# Reading an Interface Through Its Substitutions: A Nanobody Against Ribosome Silencing Factor

The most distinctive feature of this site is a tryptophan on a β-strand: a broad aromatic surface that a binder can cover. The target is ribosome silencing factor from Succinivibrio, possibly one domain of it. Proteins of this family bind the large ribosomal subunit and hinder its joining with the small one. The binder is a nanobody.

Every structure and every ranking here is computed; no experiment stands behind any of them.

Target sequence: MQTENHNTENLLERCLSILSDSKAHDIVNIDVSKASSLCDNAVICTGTSNRHVSAIAKRLEDKLYEYGYKHITLSGEQTGEWVIADLGEVMVHIMQDEVRRRYELDDLFNCMALGEA

Starting nanobody: QVQLQESGGGLVQAGGSLRLSCAGSGRISDFLQVAWFRQAPGKEREFVSSILLPVDHPVYRDSVKGRFTIARDNAANAVYLQMNSLKPEDTAVYYCAAVDEDTYQKYWGQGTQVTVSS

Structure prediction before any mutation:
């Protein structure tokens, strides 16, 4: 559905740009709209430390708030090992390398499928 | 074989609350994800809520946001679904489902009836 929709397409583009500017590594964007009714895109990236992961998450939240996106939920930010930024139609996974290696991208995608209606 | 067990269902008046619990034979924290689904008579099973356990990230169906809360209870070795401000349309059999953290095998409970009277 195309809705004159600067928000959805701009959201993904802005997320990717902010992650790159925050020096996140190995940024991967996966279109999951056919496999999940909960979001359209899963974005996965790597931070180099718990502080870097938390900083990426905070910068993402702050910059997106400046763009007017107010429905952002962060989880896991206390530890910085794996932070989820739930933006609704885009879900961002910010992970340390060890955690990302433990959970393969395909398996992570499959686990989220239990959340479908 | 791991089997999930739901509890806490019952009959409640509209506006009331119920708390469902989902437990298995092992540690609940050994699951990657736990979810609740529900099915009303004559309808398809639908997603209600899920939690991604390594990060405690909850997701909710829009119609239950703000009324339902999913969380882990480590002391009880369970995941619960707190259902507040219940409505007649919440009437259904509620099922717990989980994905094993290591094998990614999926497990389902037998279901518990929730009935909300007007």
């Amino acid at each position: 559905m195309q809705t004159e929709n600067h928000n959805t397409e701009n959201l993904l583009e802005r997320c990717l740009s902010i992650l790159s500017d925050s020096k996140a590594h190995d940024i991967v964007n996966i279109d999951v709209s056919k496999a999940s009714s909960l979001c359209d895109n899963a974005v996965i990236c790597t931070g180099t430390s718990n502080r870097h992961v938390s900083a990426i998450a905070k910068r993402l939240e702050d910059k997106l708030y400046e763009y007017g996106y107010k429905h952002i939920t962060l989880s896991g930010e206390q530890t910085g090992e794996w932070v989820i930024a739930d933006l609704g139609e885009v879900m961002v996974h910010i992970m340390q390398d060890e955690v990302r290696r433990r959970y393969e991208l395909d398996d992570l995608f499959n686990c989220m499928a239990l959340g479908e209606a | 074989q791991v089997q999930l067990q739901e509890s806490g269902g019952g009959l409640v008046q509209a506006g009331g609350s119920l708390r469902l619990s989902c437990a298995g034979s092992g540690r609940i924290s050994d699951f990657l994800q736990v979810a609740w689904f529900r099915q009303a008579p004559g309808k398809e099973r639908e997603f209600v809520s899920s939690i991604l356990l390594p990060v405690d990230h909850p997701v909710y169906r829009d119609s239950v946001k703000g009324r339902f809360t999913i969380a882990r209870d480590n002391a009880a070795n369970a995941v619960y679904l707190q259902m507040n401000s219940l409505k007649p349309e919440d009437t259904a059999v509620y099922y717990c489902a989980a994905v094993d953290e290591d094998t990614y095998q999926k497990y389902w409970g037998q279901g518990t009836q929730v009935t909300v009277s007007s």

Numbering is sequential along each chain, not an antibody scheme. The tryptophan is the target's W82. In the starting model, the binder's L52, P54 and V55, all in CDR2, pack against it. Nearby, H57 hydrogen-bonds to the target's S75 and D86. In CDR1, L32 packs on the target's Y103 and C111, while in CDR3, E101 forms a salt bridge with the target's R102. Each variant below is compared with the incumbent, the best design so far.

## 1. P54V/H57Y

Both substitutions fall in CDR2. P54 packs on the target's W82. H57 hydrogen-bonds to S75 and D86 and also packs on both of them and on I84. The variant replaces a rigid proline with valine and histidine with the larger tyrosine.

It is inferior by the score, and by a wide margin, so the starting design remains the incumbent. The model gives no trustworthy placement for the new side chains. Tyrosine may be too large for the space histidine fills, but the pair cannot be separated.

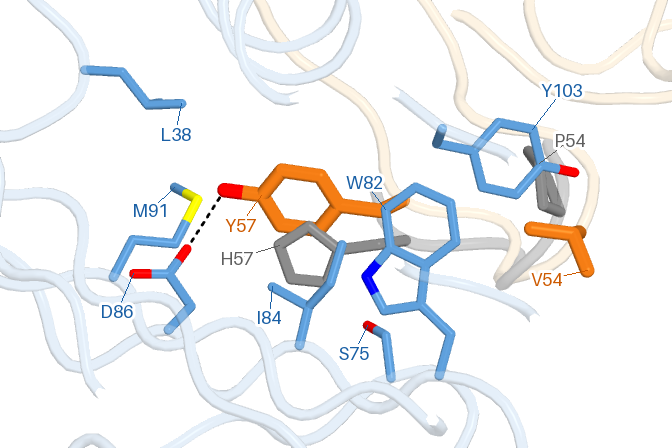
Close-up of H57Y and P54V, with old side chains in gray, new ones in orange and target residues, including W82, I84 and D86, in blue. In every panel, a dashed line is a polar contact in that particular model; a bond that most other predictions lack is treated as absent in the text.

## 2. V59N/E101W

V59, late in CDR2, packs on the target's L38. E101, in CDR3, pairs with the positive charge of R102 and hydrogen-bonds to Y103. Here a polar asparagine replaces the first and an uncharged tryptophan the second.

The combination is computed to be strongly unfavorable, and the incumbent stays. No reliable contacts can be read from the new model. Losing the negative charge opposite R102 is a plausible cost, though V59N may contribute too.

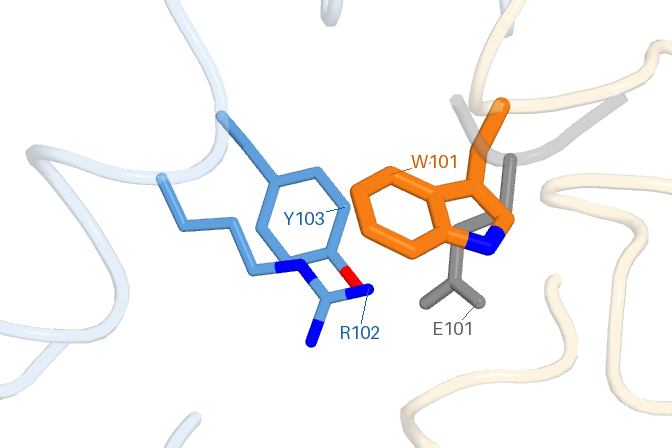
Close-up of E101W laid onto the earlier design's pose, with the target's R102 and Y103.

## 3. Q33S/H57Y

Q33, in CDR1, hydrogen-bonds to the backbone of the target's C111; serine is shorter. H57Y appears again, now with a different partner, and it replaces the same histidine contacts with S75, I84 and D86.

By the score this variant is inferior, and the incumbent is unchanged. Its interface is not modelled with confidence. Both variants carrying H57Y have now ranked lower, which casts doubt on tyrosine here without proving it the cause.

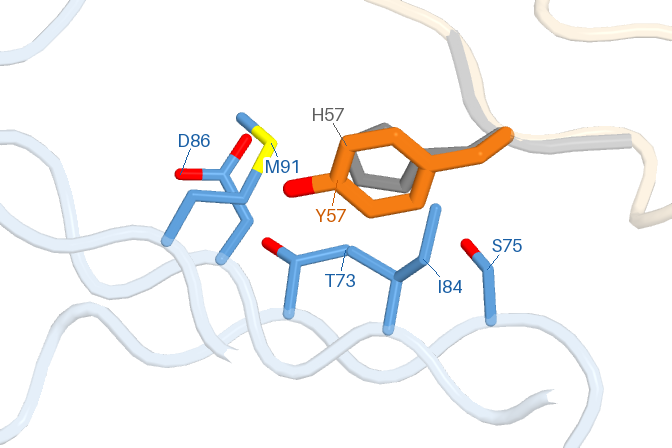
Close-up of H57Y laid onto the earlier design's pose, with the target's T73, S75, I84, D86 and M91.

## 4. Q33Y/A35G/L52V

This variant enlarges Q33, the residue bonded to the backbone of C111. It also trims A35, which only grazes the target's L114, and shortens L52, which packs on W82.

The result is computed to be highly unfavorable, so the incumbent carries on. The predicted pose is too uncertain to assign contacts. Valine offers less surface to W82 than leucine does, which may matter, but three simultaneous changes leave the cause open.

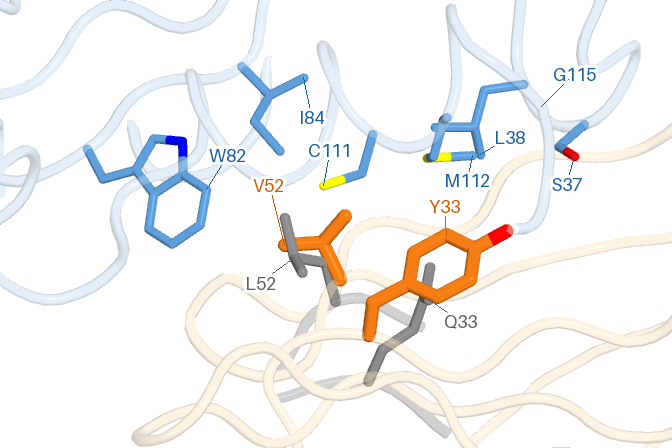
Close-up of Q33Y and L52V, with target residues including L38, W82, I84 and C111.

## 5. L32V

A single substitution in CDR1 makes a cleaner test. L32 packs on the target's Y103 and C111, and valine is a slightly smaller aliphatic residue.

The score hardly moves; with no gain to justify a change, L32 is kept. V32 still packs on Y103 but no longer on C111. The likely inference is that the contact with C111 adds little to the predicted binding.

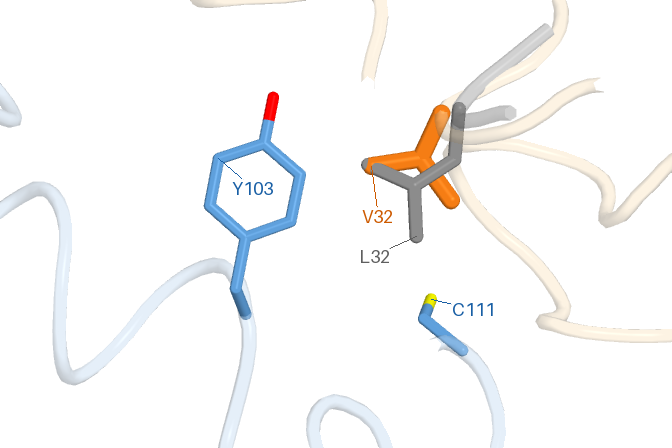
Close-up of L32V, with the target's Y103 and C111.

## 6. D56G

D56 sits in CDR2 between V55 and H57, and does no more than brush the target's S75. Glycine removes its side chain and its negative charge.

This variant is superior by the score and becomes the new incumbent. G56 itself makes no steady contact, but its surroundings shift: P54 now packs on Y103, V55 on S75, and Y104 hydrogen-bonds to the backbone of Y103. Some packing is lost, by L32 on C111, F47 on G115 and V99 on L114. Glycine's flexibility may let the loop settle differently, although the contacts do not establish this.

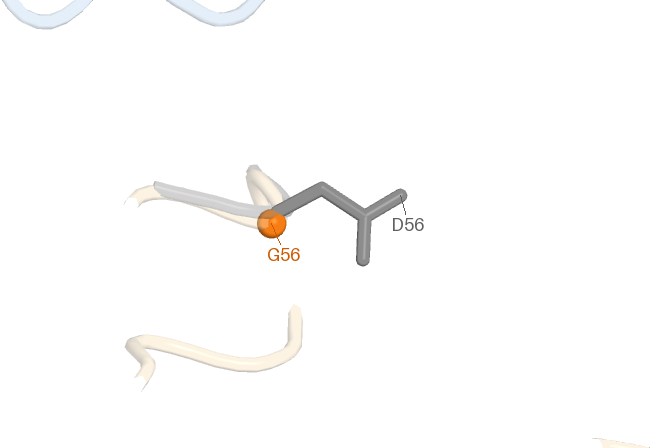
Close-up of D56G; no target residue is close enough to be drawn.

## 7. E101I

E101 now packs on the target's Y103 as well as hydrogen-bonding to it and forming the salt bridge with R102. Isoleucine can offer packing but no charge.

It is computed to be unfavorable, and the D56G design remains the incumbent. I101 does keep the packing on Y103. V99 gains contact with L114, while K106 loses A117. The simplest inference is that greasy contact alone does not repay the lost charge pairing with R102.

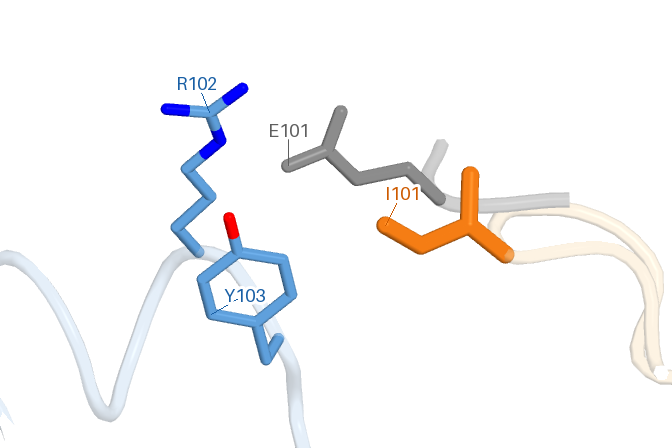
Close-up of E101I, with the target's R102 and Y103.

## 8. L32R/L52R/Y104V

In the incumbent, L32 packs on the target's W82 and Y103, and L52 on W82. Y104, in CDR3, packs on Y103 and hydrogen-bonds to its backbone. This variant puts arginines at the two leucine positions and a small valine in place of the tyrosine.

By the score it is far inferior, and it is set aside. No dependable pose emerges. Two charged side chains facing a largely greasy patch are a reasonable suspect, but Y104V is also present.

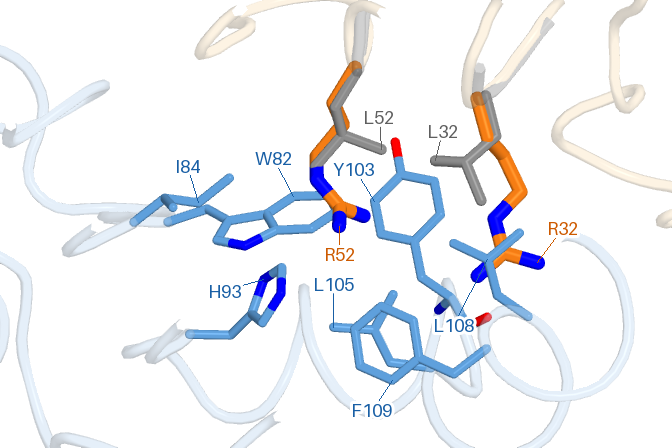
Close-up of L32R and L52R laid onto the earlier design's pose, with target residues including W82, Y103, L108 and F109.

## 9. Y104K

Here Y104 changes alone. Lysine exchanges the aromatic ring that packs on Y103 for a long, positively charged chain.

The ranking is essentially level, so the incumbent keeps its tyrosine. K104 retains the hydrogen bond to the backbone of Y103 and adds a salt bridge with the target's E104, while E101 loses its hydrogen bond to Y103. The new charge pair may roughly offset the lost contacts.

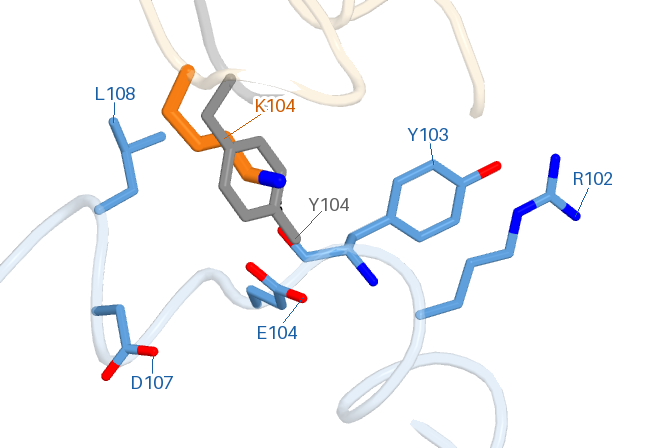
Close-up of Y104K, with target residues including R102, Y103, E104 and L108.

## 10. E101R

This substitution reverses the charge at E101, the residue that pairs with the target's R102 and both packs on and hydrogen-bonds to Y103.

It is inferior by the score, and the incumbent stands. R101 merely skims Y103, and K106 loses its contact with A117. Placing one positive charge near another is probably repulsive, which fits the vanished salt bridge.

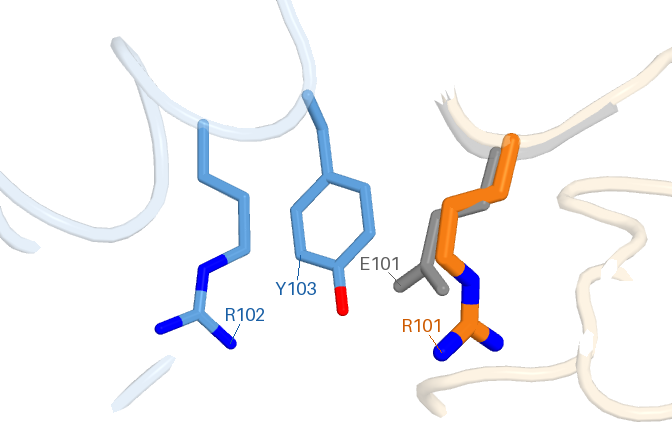
Close-up of E101R, with the target's R102 and Y103.

## 11. L32W

L32 packs on the target's W82 and Y103. Tryptophan is also hydrophobic, but much larger.

The change is computed to be very unfavorable, and L32 remains. Its modelled placement is unreliable. Since valine at this position left the score level, excess size is the likelier problem.

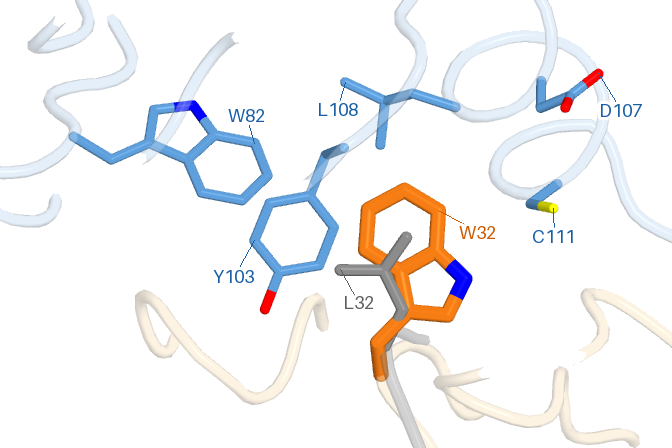
Close-up of L32W, with target residues including W82, Y103 and L108.

## 12. Q33S/E101K/Y104L

In the incumbent, Q33 has no steady target contact. E101 holds the salt bridge with R102, and Y104 the hydrogen bond to the backbone of Y103. Serine, lysine and leucine replace them.

The variant is far inferior by the score, leaving the incumbent in place. Its contacts cannot be read with confidence. K101 would bring positive charge toward R102, as arginine did, but the individual contributions remain mixed.

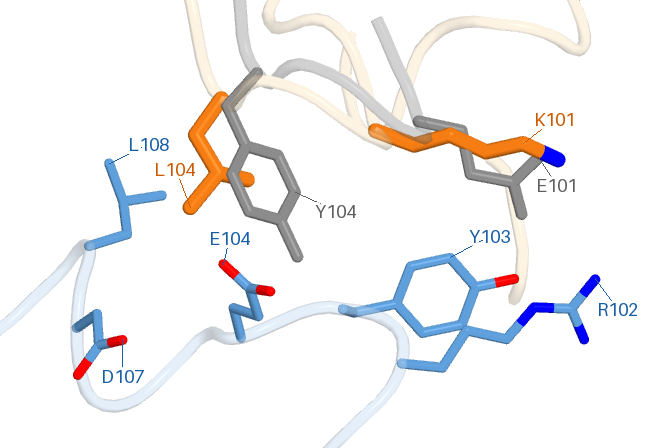
Close-up of Y104L and E101K, with target residues including R102, Y103, E104 and L108.

## 13. L32I/L52W

Two hydrophobic residues change shape. L32, on W82 and Y103, becomes isoleucine, while L52, which packs on W82, becomes the much larger tryptophan.

Together they are computed to be favorable, and the variant becomes the incumbent. W52 packs on W82, I84, H93, L108 and F109; I32 keeps its earlier contacts and adds L108. Y104 gains D107, while E101 loses its hydrogen bond to Y103 and K106 its contact with A117. The broad aromatic surface of W52 probably helps, though the pair was not split.

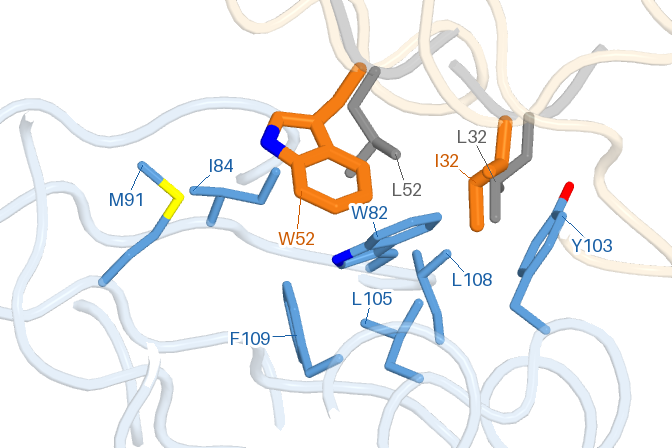
Close-up of L52W and L32I, with target residues including W82, I84, L108 and F109.

## 14. Y104K

The same substitution is now made in the new incumbent, where Y104 packs on D107 and L108 and hydrogen-bonds to the backbone of Y103 and E104.

This time it is superior by the score and is carried forward. K104 keeps the hydrogen bond to the backbone of Y103, and both packs on and forms a salt bridge with E104. The opposite charges suit each other, but the same salt bridge brought no gain in the earlier background, so context evidently matters.

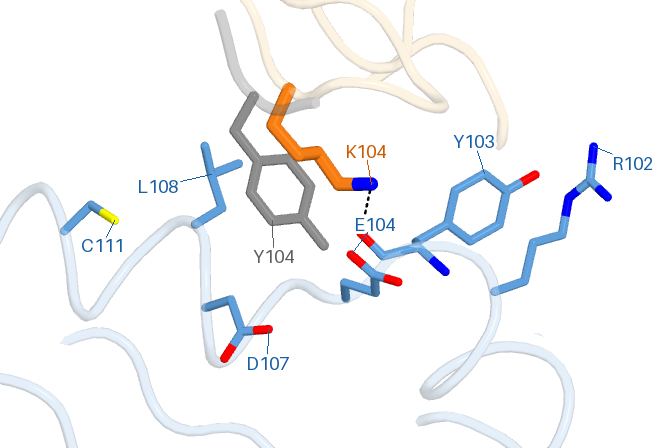
Close-up of Y104K, with target residues including Y103, E104, D107 and L108.

## 15. V59M

V59 makes only slight contact with the target's L38, D86 and M91. Methionine is longer and still hydrophobic.

The two designs score about alike, so V59 stays. M59 packs more firmly on L38 and M91, yet this earns no predicted advantage, perhaps because the contacts lie at the margin of the interface.

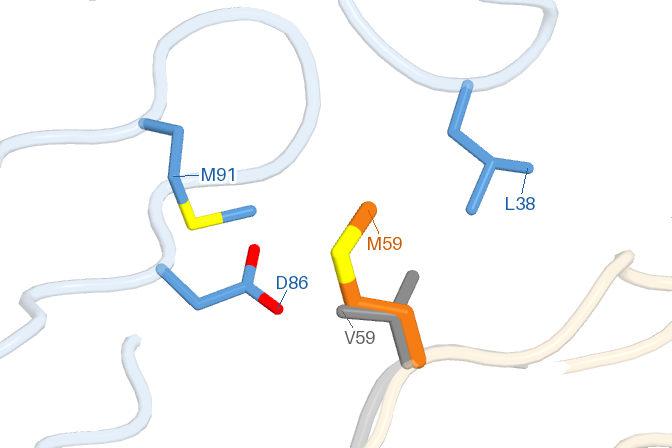
Close-up of V59M, with the target's L38, D86 and M91.

## 16. V55P/K104D

V55 packs on the target's S75, W82 and I84. K104 forms the salt bridge with E104. Proline stiffens the first position, and aspartate reverses the charge at the second.

The outcome is computed to be deeply unfavorable, and neither change is kept. The model cannot place the pair reliably. Aspartate near E104 would set like charges together, but V55P could be just as responsible.

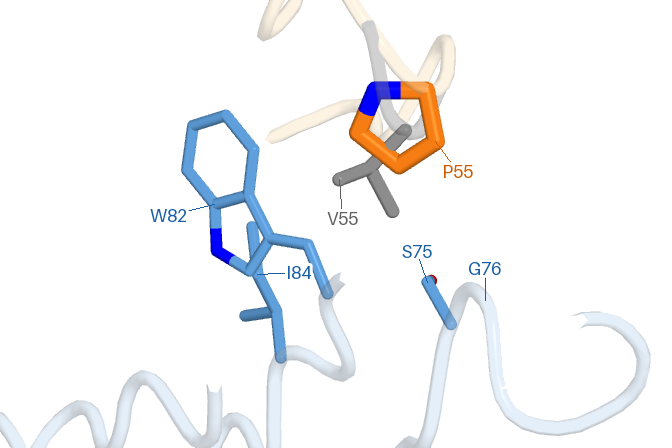
Close-up of V55P laid onto the earlier design's pose, with the target's S75, G76, W82 and I84.

## 17. V55R

Now V55 changes by itself, from a compact hydrophobic residue on S75, W82 and I84 to a long, charged arginine.

Its ranking falls far below the incumbent's, which is retained. No settled pose is available. Arginine's size and charge both seem ill-suited to the small, greasy contact that valine makes.

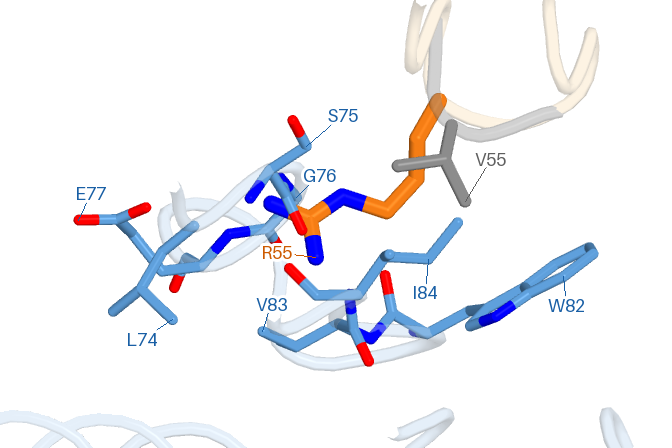
Close-up of V55R laid onto the earlier design's pose, with target residues including S75, W82 and I84.

## 18. Q33K/V99T/K106Q

These three positions lie at the edge of the contacts. Q33 has no steady partner, V99 just reaches the target's L108, and K106 just reaches M112.

The combination is superior by the score and becomes the incumbent. K33 still finds no steady partner, T99 makes the same light contact with L108, and Q106 lightly meets E116 and A117 instead. These small differences do not explain the gain, and no single substitution can claim it.

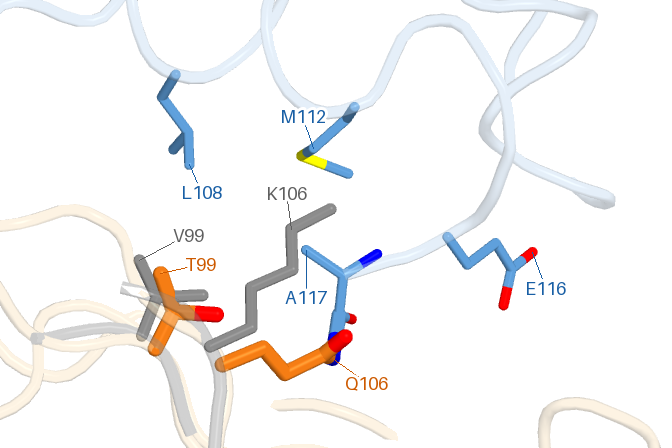
Close-up of K106Q and V99T, with the target's L108, M112, E116 and A117.

## 19. I32M/V55L/T99V

I32 packs on the target's W82 and Y103, V55 on S75, W82 and I84, and T99 lightly on L108. All three replacements are hydrophobic.

The variant is far inferior by the score, so the incumbent holds. Its pose is not resolved with confidence. The longer side chains at 32 and 55 may fit poorly, but the three effects cannot be separated.

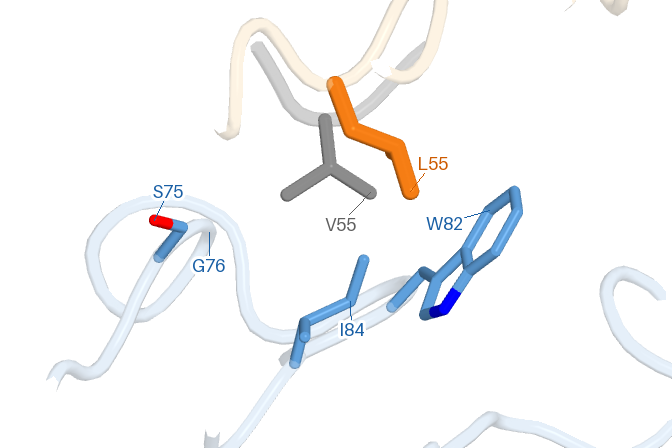
Close-up of V55L laid onto the earlier design's pose, with the target's S75, G76, W82 and I84.

## The final design

The best design is the Q33K/V99T/K106Q variant, which also carries D56G, L32I, L52W and Y104K. It ranks far above the start, and its interface is predicted with confidence.

Final nanobody: QVQLQESGGGLVQAGGSLRLSCAGSGRISDFIKVAWFRQAPGKEREFVSSIWLPVGHPVYRDSVKGRFTIARDNAANAVYLQMNSLKPEDTAVYYCAATDEDTKQQYWGQGTQVTVSS

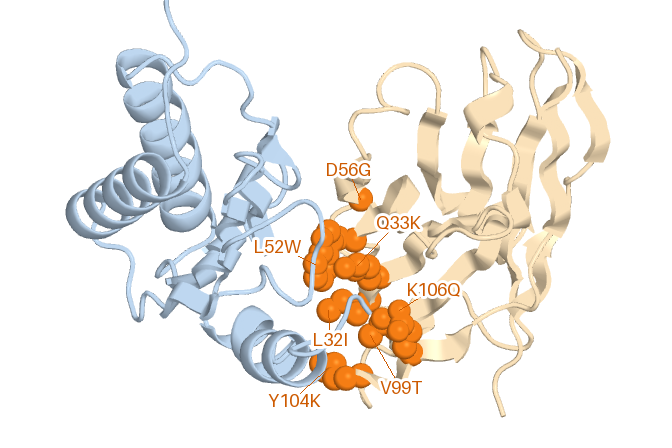
The whole final complex, with the target in pale blue, the binder in pale orange and the side chains that differ from the start as orange spheres.

## What this target wants from a binder

The predictions favor a hydrophobic center around the target's W82, flanked by matched charges. At binder position 52, a large aromatic residue looks best, though L52W was tested only alongside L32I. Position 32 suits a mid-sized aliphatic residue: valine was neutral and tryptophan alone much worse. Position 55 favors compact valine; arginine alone was strongly unfavorable, while proline and leucine appeared only in losing combinations.

Position 101 calls for an acid opposite R102, since isoleucine and arginine each ranked lower alone. At 104, lysine can pair with E104, but its benefit depended on the background. H57 is worth keeping for its contacts with S75 and D86, although tyrosine was never tested there alone. Glycine is favored over aspartate at 56, while 59 tolerates valine or methionine. The joint gain at 33, 99 and 106 remains unexplained.

What to avoid, then, is charge or excess bulk against the W82 patch, and positive charge opposite R102.